Researcher: The target is a GAF domain-containing protein from a Flavobacteriales bacterium, possibly just one domain of it.

Target sequence: MNLASPPLRDLAERLLAEERAPGEGASDPPVARVCGKLGALLSKLAGAAGYRSLLSRALALAQVEAPALKTLHVLPDGKLIGFYEATEGTHKEEFARSEVALVAQLLGLLNTFIGEPLTLQLVKEAWPEIVLDPSSDSPKT

Starting minibinder sequence: SEEEVERLRRIAERMVAFLFREVRGSPNAREYRRRLRRLRRLVRRSNSPEELREFISELFELYIEIEED

Co-folded model of the target and the binder:
């Protein structure tokens, strides 16, 4: 099962770009920060256990296409670990594509469960400056 | 607030409808439908954001169970 449509991959790339730290070495990859911001908002909808379940499912779906993610695990508190192994063993461009896959799967699960309008509302809440292209998302409400 | 309750209820009912479609073909479909009908009734009767969040969390867990079948 693959919930990561091309529009969702495009959105995922934009979110990851928002979290890239241009002036410092990244101790956490952008994907960790994206998932963390969405997690804070998702925990308000579903509690920490619900967020953990969604993130675990998104990771499992993304691991089908992105072998670099197979070292990642979701801790009971919802935190992703295993990035050291993933980044050490993976070309930077391949890891960047893997990050897109994970975020896109998470967004796809959100679209499935709460619908695209509310999903985009959460994205806009987490990243108020982001530009969303209403013509790129189909189907819509 | 009343707006928050209505939003959470709408989300939960959307999840219930989605899960009714997902249980098709499951060997446990009868049990899952019973749990979904109970959750739907609880969702419709609740005016508590805290309760609705708990029901949504239960719906996510139920989704994982259905997908693992």
């Amino acid at each position: 099962m693959n919930l990561a449509s091309p529009p969702l991959r495009d959105l995922a790339e934009r979110l990851l770009a928002e979290e890239r730290a241009p002036g410092e070495g990244a101790s956490d990859p952008p994907v960790a920060r994206v998932c963390g911001k969405l997690g804070a908002l998702l925990s308000k909808l579903a509690g920490a256990a619900g967020y953990r379940s969604l993130l675990s499912r998104a990771l499992a779906l993304a691991q089908v296409e992105a072998p670099a993610l197979k070292t990642l695990h979701v801790l009971p508190d919802g935190k992703l670990i295993g990035f050291y192994e993933a980044t050490e063993g993976t070309h930077k461009e391949e890891f960047a594509r893997s990050e897109v896959a994970l975020v896109a799967q998470l967004l796809g699960l959100l679209n499935t469960f709460i619908g695209e309008p509310l999903t985009l509302q959460l994205v806009k809440e987490a990243w108020p400056e982001i530009v969303l292209d209403p013509s790129s998302d189909s189907p819509k409400t | 607030s009343e707006e928050e309750v209505e939003r959470l209820r709408r989300i939960a009912e959307r999840m219930v409808a989605f899960l009714f479609r997902e249980v098709r073909g499951s060997p446990n479909a009868r049990e899952y439908r019973r749990r979904l009908r109970r959750l739907r009734r609880l969702v419709r009767r609740s005016n508590s954001p805290e309760e609705l969040r708990e029901f949504i969390s239960e719906l996510f867990e139920l989704y994982i169970e259905i997908e693992e079948d």

Modeller: All structures and effects described here come from computation, not experiment.

Researcher: What does the binder mutation R21A do?

Modeller: It is predicted to be neutral. Neither arginine nor alanine at this helix 1 position keeps a steady contact with the target. The starting design remains the template.

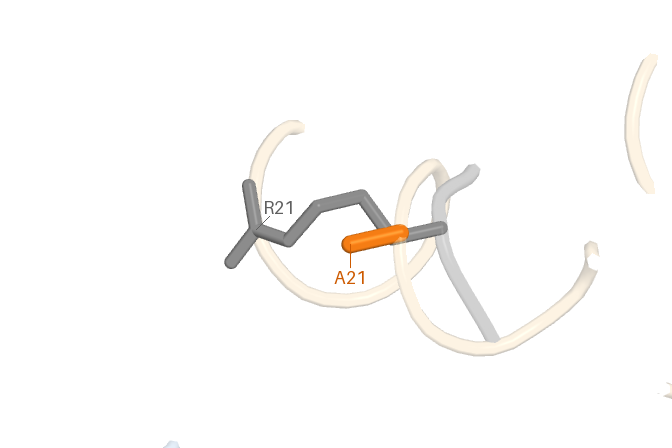
R21A, with no target residue near enough to draw; close-ups show old side chains in gray, new ones in orange and target residues in blue. Dashes in these pictures mark polar contacts in a single prediction; the text goes by what most predictions agree on, which may be fewer bonds.

Researcher: And F18L+F60Y?

Modeller: Predicted binding is reduced. In the template, F18 lies against target T112 and F113, while F60 in helix 3 covers target A46, G50, L54 and F113. The variant cannot be placed reliably, but a smaller residue at 18 or a hydroxyl in the nonpolar site at 60 could be responsible.

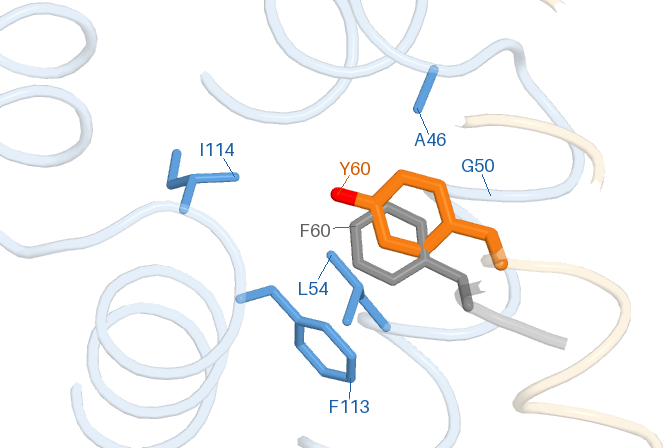
F60Y with target A46, G50, L54, F113 and I114.

Researcher: What about R53W+I56Y+E61Y, all in helix 3?

Modeller: That is a predicted loss. Binder R53 normally hydrogen-bonds to the backbone of target K44 and touches L45, I56 meets target A46, and E61 only grazes the surface. Three new aromatics may crowd this face, though the variant's position is too uncertain to tell.

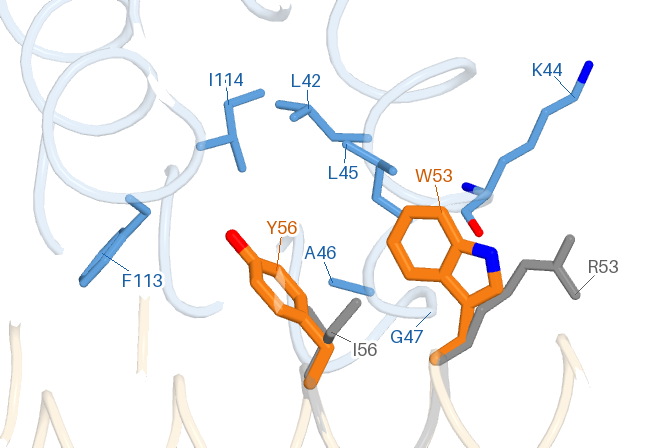
R53W+I56Y, overlaid on the template's pose, near target K44, L45 and A46.

Researcher: How does I11V+Y63D+I64L fare?

Modeller: It is predicted to be beneficial and becomes the template. Binder V11 keeps target I114 but lets go of L118. D63 gives up tyrosine's contact with target L109, retains F113 and forms a salt bridge with target R57. L64 adds target S56 to S53 and R57, and binder R14 gains a hydrogen bond to the target's T112 backbone. Charge pairing and a better fit plausibly help, but no single mutation can be credited.

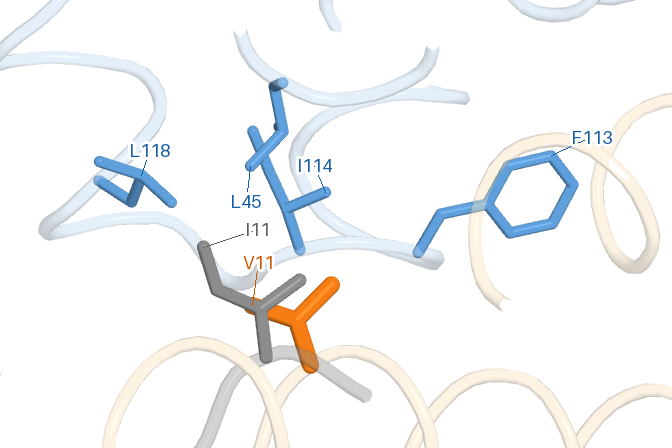
I11V with target L45, F113, I114 and L118.

Researcher: What happens with E67L?

Modeller: Predicted binding is unchanged, so the template stays. Leucine loses the salt bridge to target R57 but rests against that residue and S56. Binder F18 gains target M1, R57 and L109, while R14 loses its backbone hydrogen bonds. The new contacts may offset the lost ones.

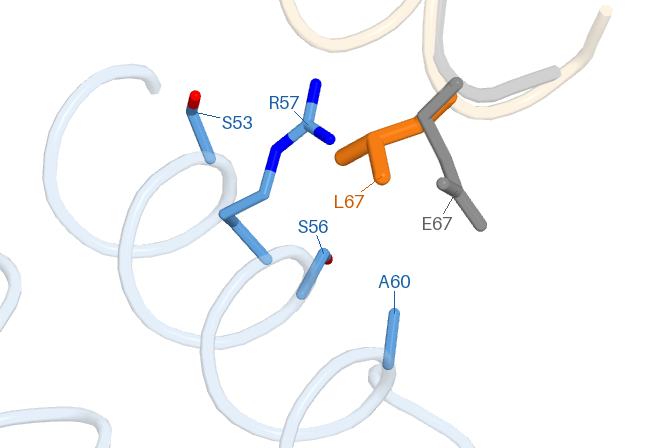
E67L near target S53, S56 and R57, with the old binder overlaid on the new pose.

Researcher: And R14L+S57E+E61Y?

Modeller: A large predicted loss, with no dependable binding geometry. In the template, binder R14 hydrogen-bonds to the backbone of target N111 and T112, and binder S57 to that of target A46 and G50. Leucine's side chain cannot make such bonds, and glutamate may be too long to replace serine. Tyrosine's share at the peripheral position 61 is unclear.

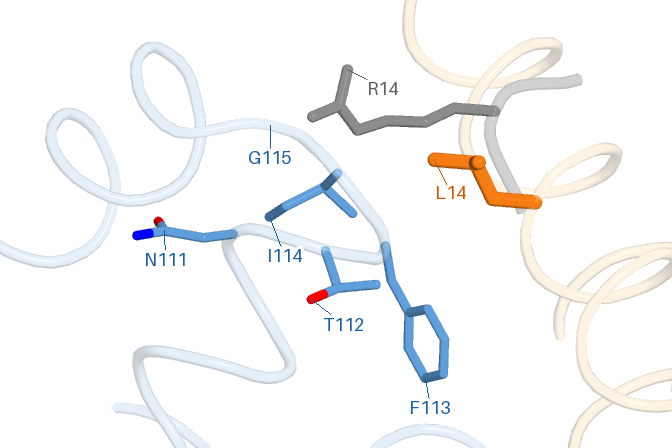
R14L beside target N111 through G115.

Researcher: What is the effect of L64V+E67Q?

Modeller: The pair is predicted to impair binding. Binder V64 touches target A49 instead of S53, S56 and R57, and Q67 meets target R57 without a salt bridge. Binder E68 gains a bridge to target R52, but binder S57 loses both hydrogen bonds. Since E67L is tolerated, the shorter side chain at 64 and the shifted contacts are likelier causes than the lost charge.

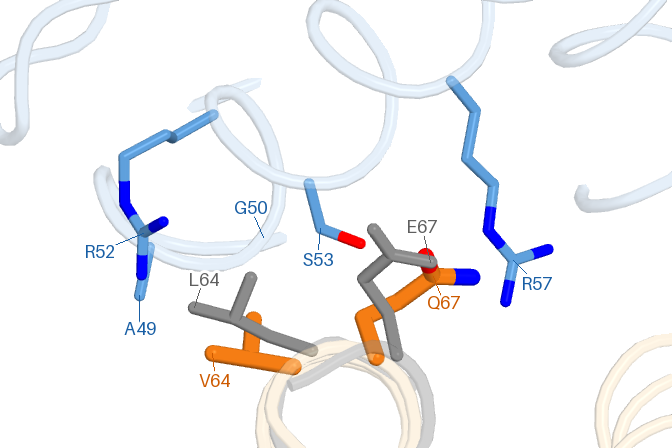
L64V+E67Q near target A49, S53 and R57, with the old binder overlaid on the new pose.

Researcher: What does F60W do?

Modeller: Predicted binding is greatly improved, and this becomes the template. Tryptophan keeps target A46, G50, L54 and F113 and also reaches L45 and I114. Its larger ring appears to fill this nonpolar site more completely, where the small alanine and glycine leave room. That seems to outweigh binder R14 slipping away from target F113 and G115.

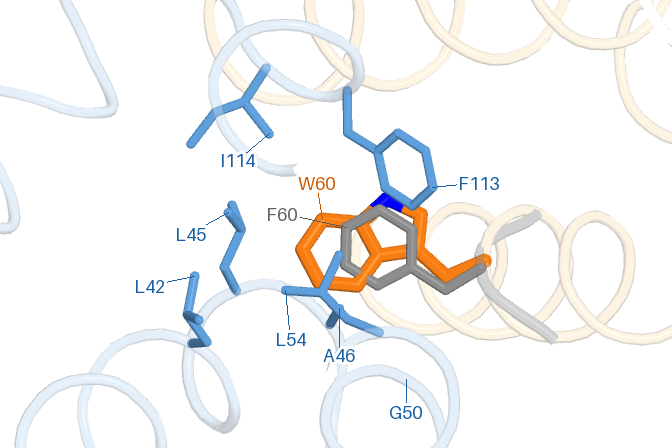
F60W among target L45, A46, G50, L54, F113 and I114.

Researcher: How about R7Q+E61V+D63Y?

Modeller: It is predicted to be strongly deleterious. Binder position 7 stays marginal, and V61 loses glutamate's contact with target A49. Y63 still touches target F113 but cannot form a salt bridge with R57. Binder L64 also loses target S56 and R57, and W60 loses L45. Removing the acid at 63 may loosen this end of helix 3, though it is not tested alone.

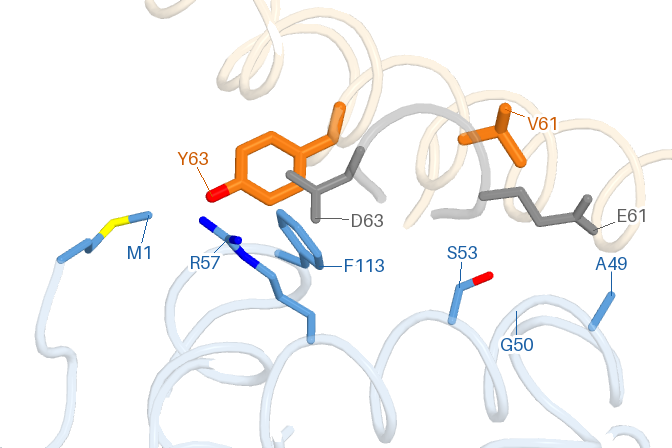
D63Y+E61V near target A49, S53, R57 and F113.

Researcher: And V16T+F18V in helix 1?

Modeller: Predicted binding is reduced. Binder position 16 has no lasting target contact either way, and V18 still meets target T112 and F113. Other contacts shift in both directions without clearly explaining the result. Valine may cover less surface than the ring, or threonine may suit the binder's fold less well.

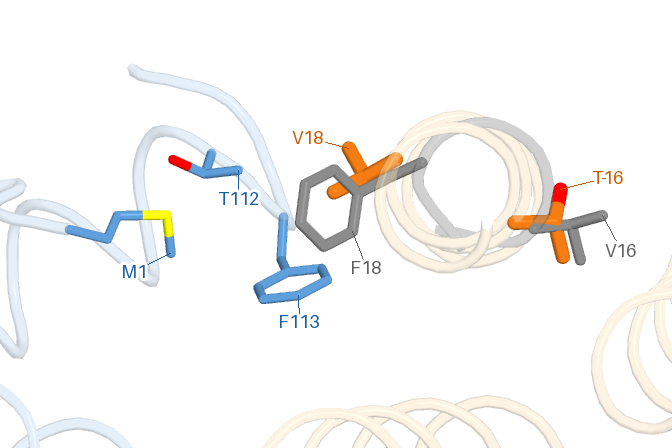
F18V+V16T with target M1, T112 and F113.

Researcher: What comes of M15S+R53V?

Modeller: A predicted gain, which makes it the template. Binder S15 touches target F113, as methionine does. V53 trades arginine's hydrogen bond to the target's K44 backbone for nonpolar contact with A46, keeping L45. Binder L8 now reaches target L45 and R14 regains F113 and G115, although W60 loses L45 and E61 loses A49. Smaller side chains may let the helices settle better, but their separate effects are unknown.

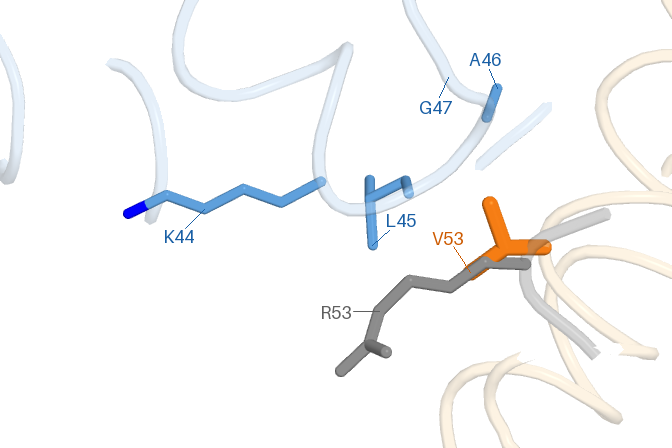
R53V beside target K44, L45, A46 and G47.

Researcher: What about V11L+S57Y+E61N?

Modeller: Predicted binding is sharply reduced, and the variant has no trustworthy placement. Binder V11 normally touches target I114, and E61 hardly engages the target. I suspect tyrosine is too bulky where binder S57 bonds to the backbone of target A46 and G50, but the other mutations may contribute.

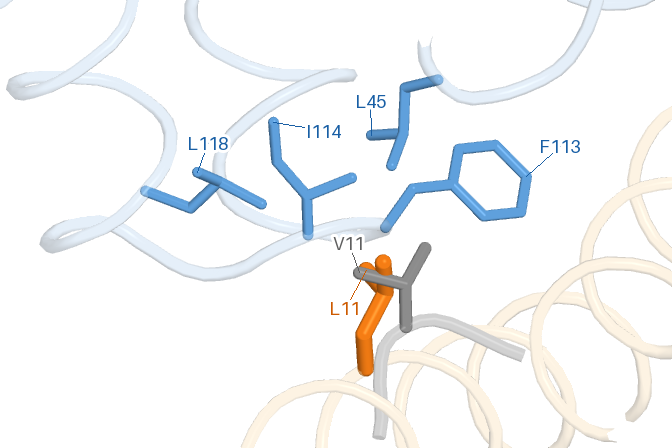
V11L with target L45, F113, I114 and L118.

Researcher: How does E61Q+D63I+E67D turn out?

Modeller: It is predicted to be deleterious. Binder Q61 picks up target A49, and D67 preserves its salt bridge to target R57. I63 touches target R57 and F113 but carries no charge, and binder L19 loses F113. As in the step with D63Y, the result is consistent with a preference for an acid at 63.

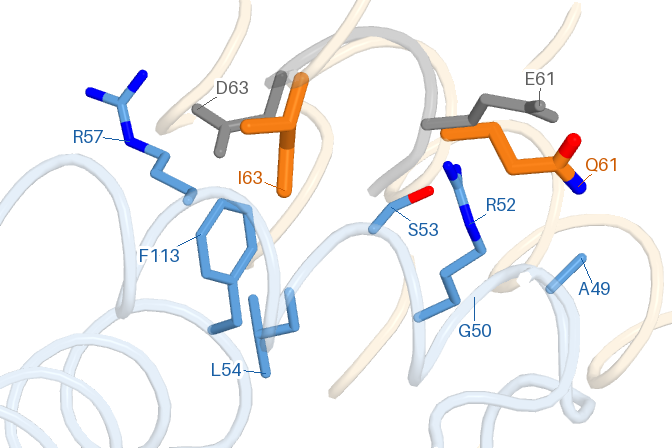
D63I+E61Q near target A49, S53, R57 and F113.

Researcher: And W60R+L64E?

Modeller: These are predicted to impair binding severely. Charges replace both the ring in the target's nonpolar site and the leucine against target S53, S56 and R57. No reliable complex emerges, but burying arginine beside target L54 and F113 would probably be costly.

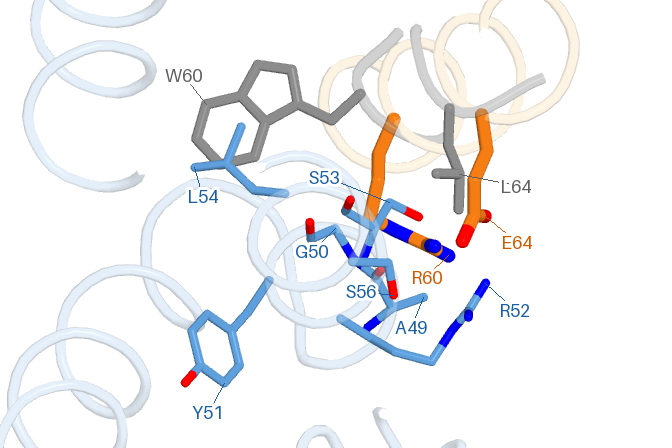
W60R+L64E, overlaid on the template's pose, near target G50, S53, L54 and S56.

Researcher: What does R14F+S57D+L64F give?

Modeller: A heavy predicted loss. Binder R14 and S57, whose side chains can donate hydrogen bonds to the target's backbone, give way to ones that normally cannot. Position 64 also gains bulk beside target S53, S56 and R57. With the pose unresolved, these possible causes cannot be separated.

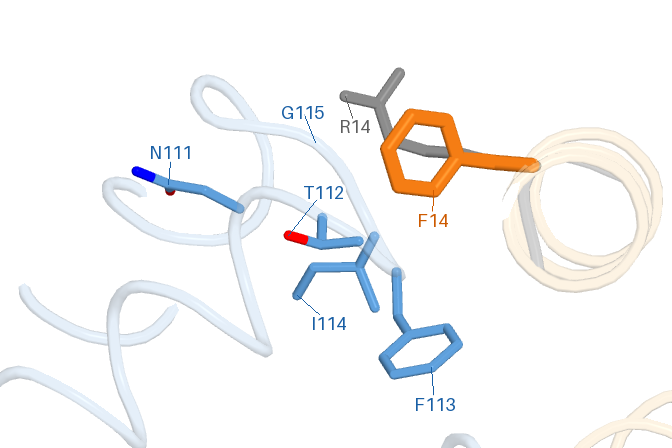
R14F, overlaid on the template's pose, beside target N111 through G115.

Researcher: How about F18Y+I56R+E67T?

Modeller: Predicted binding is much reduced, again without a clear arrangement. Binder 18 gains a hydroxyl near target T112 and F113, binder 56 gains a long, charged side chain by target A46, and binder 67 loses its acid. Given the tolerance of E67L, the added polarity at 18 or 56 seems the likelier problem.

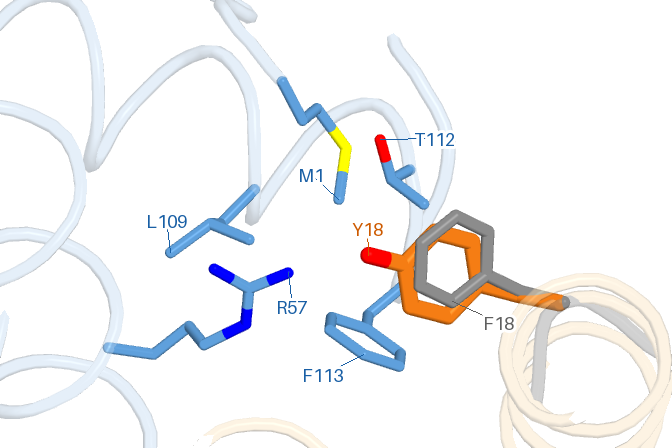
F18Y, overlaid on the template's pose, near target R57, L109, T112 and F113.

Researcher: And R14F+V53L?

Modeller: The combination is predicted to be highly deleterious, leaving the binder's placement uncertain. Phenylalanine cannot reproduce binder R14's hydrogen bonds to target N111 and T112, and leucine may fit target L45 and A46 less well than valine. Every step replacing R14 is a large predicted loss, though none changes it alone.

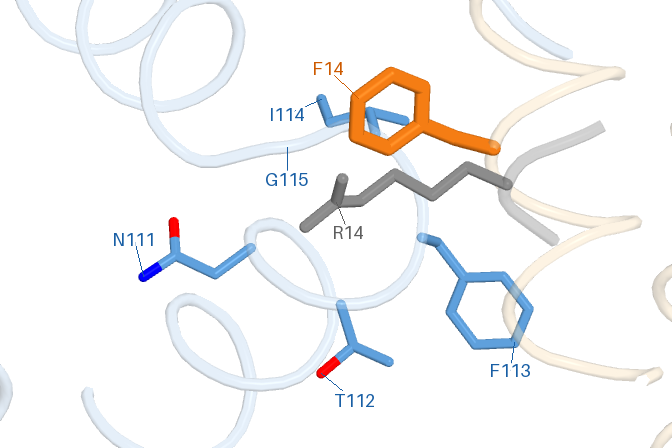
R14F with target N111, T112, F113, I114 and G115.

Researcher: Which design is best overall?

Modeller: The template carrying I11V+M15S+R53V+F60W+Y63D+I64L. Its predicted binding is far better than the starting design's, and its interface is modelled with confidence.

Final sequence: SEEEVERLRRVAERSVAFLFREVRGSPNAREYRRRLRRLRRLVRRSNSPEELVEFISELWELDLEIEED

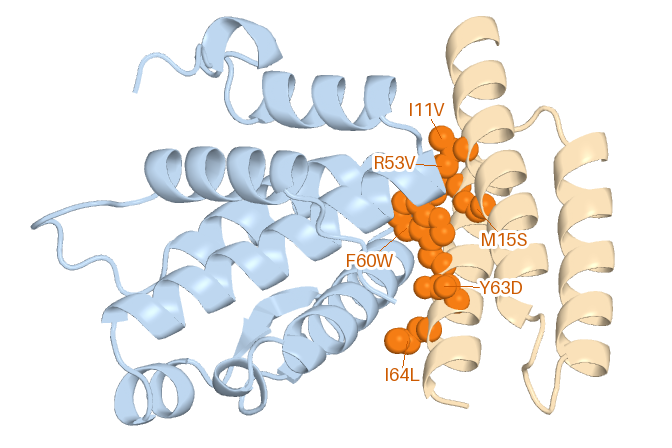
The final complex, with the target pale blue, the binder pale orange and side chains that differ from the start as orange spheres.

Researcher: What does this target want from a binder?

Modeller: Most clearly, the predictions favor tryptophan at binder position 60, filling the site formed by target A46, G50, L54, F113 and I114. The other preferences rest mainly on combined mutations.

In binder helix 1, they favor arginine at 14 to bond with the backbone of target N111 and T112, phenylalanine at 18 against T112 and F113, and compact residues at 11 and 15. In helix 3, they favor valine at 53 and isoleucine at 56 by target A46, a small hydrogen-bond donor at 57, aspartate at 63 facing target R57, and leucine at 64. Binder 21 tolerates alanine, and 67 accepts glutamate or leucine.

The predictions argue against putting charge at binder 56 or 60, enlarging S57, shortening L64, or removing R14 or the acid at 63.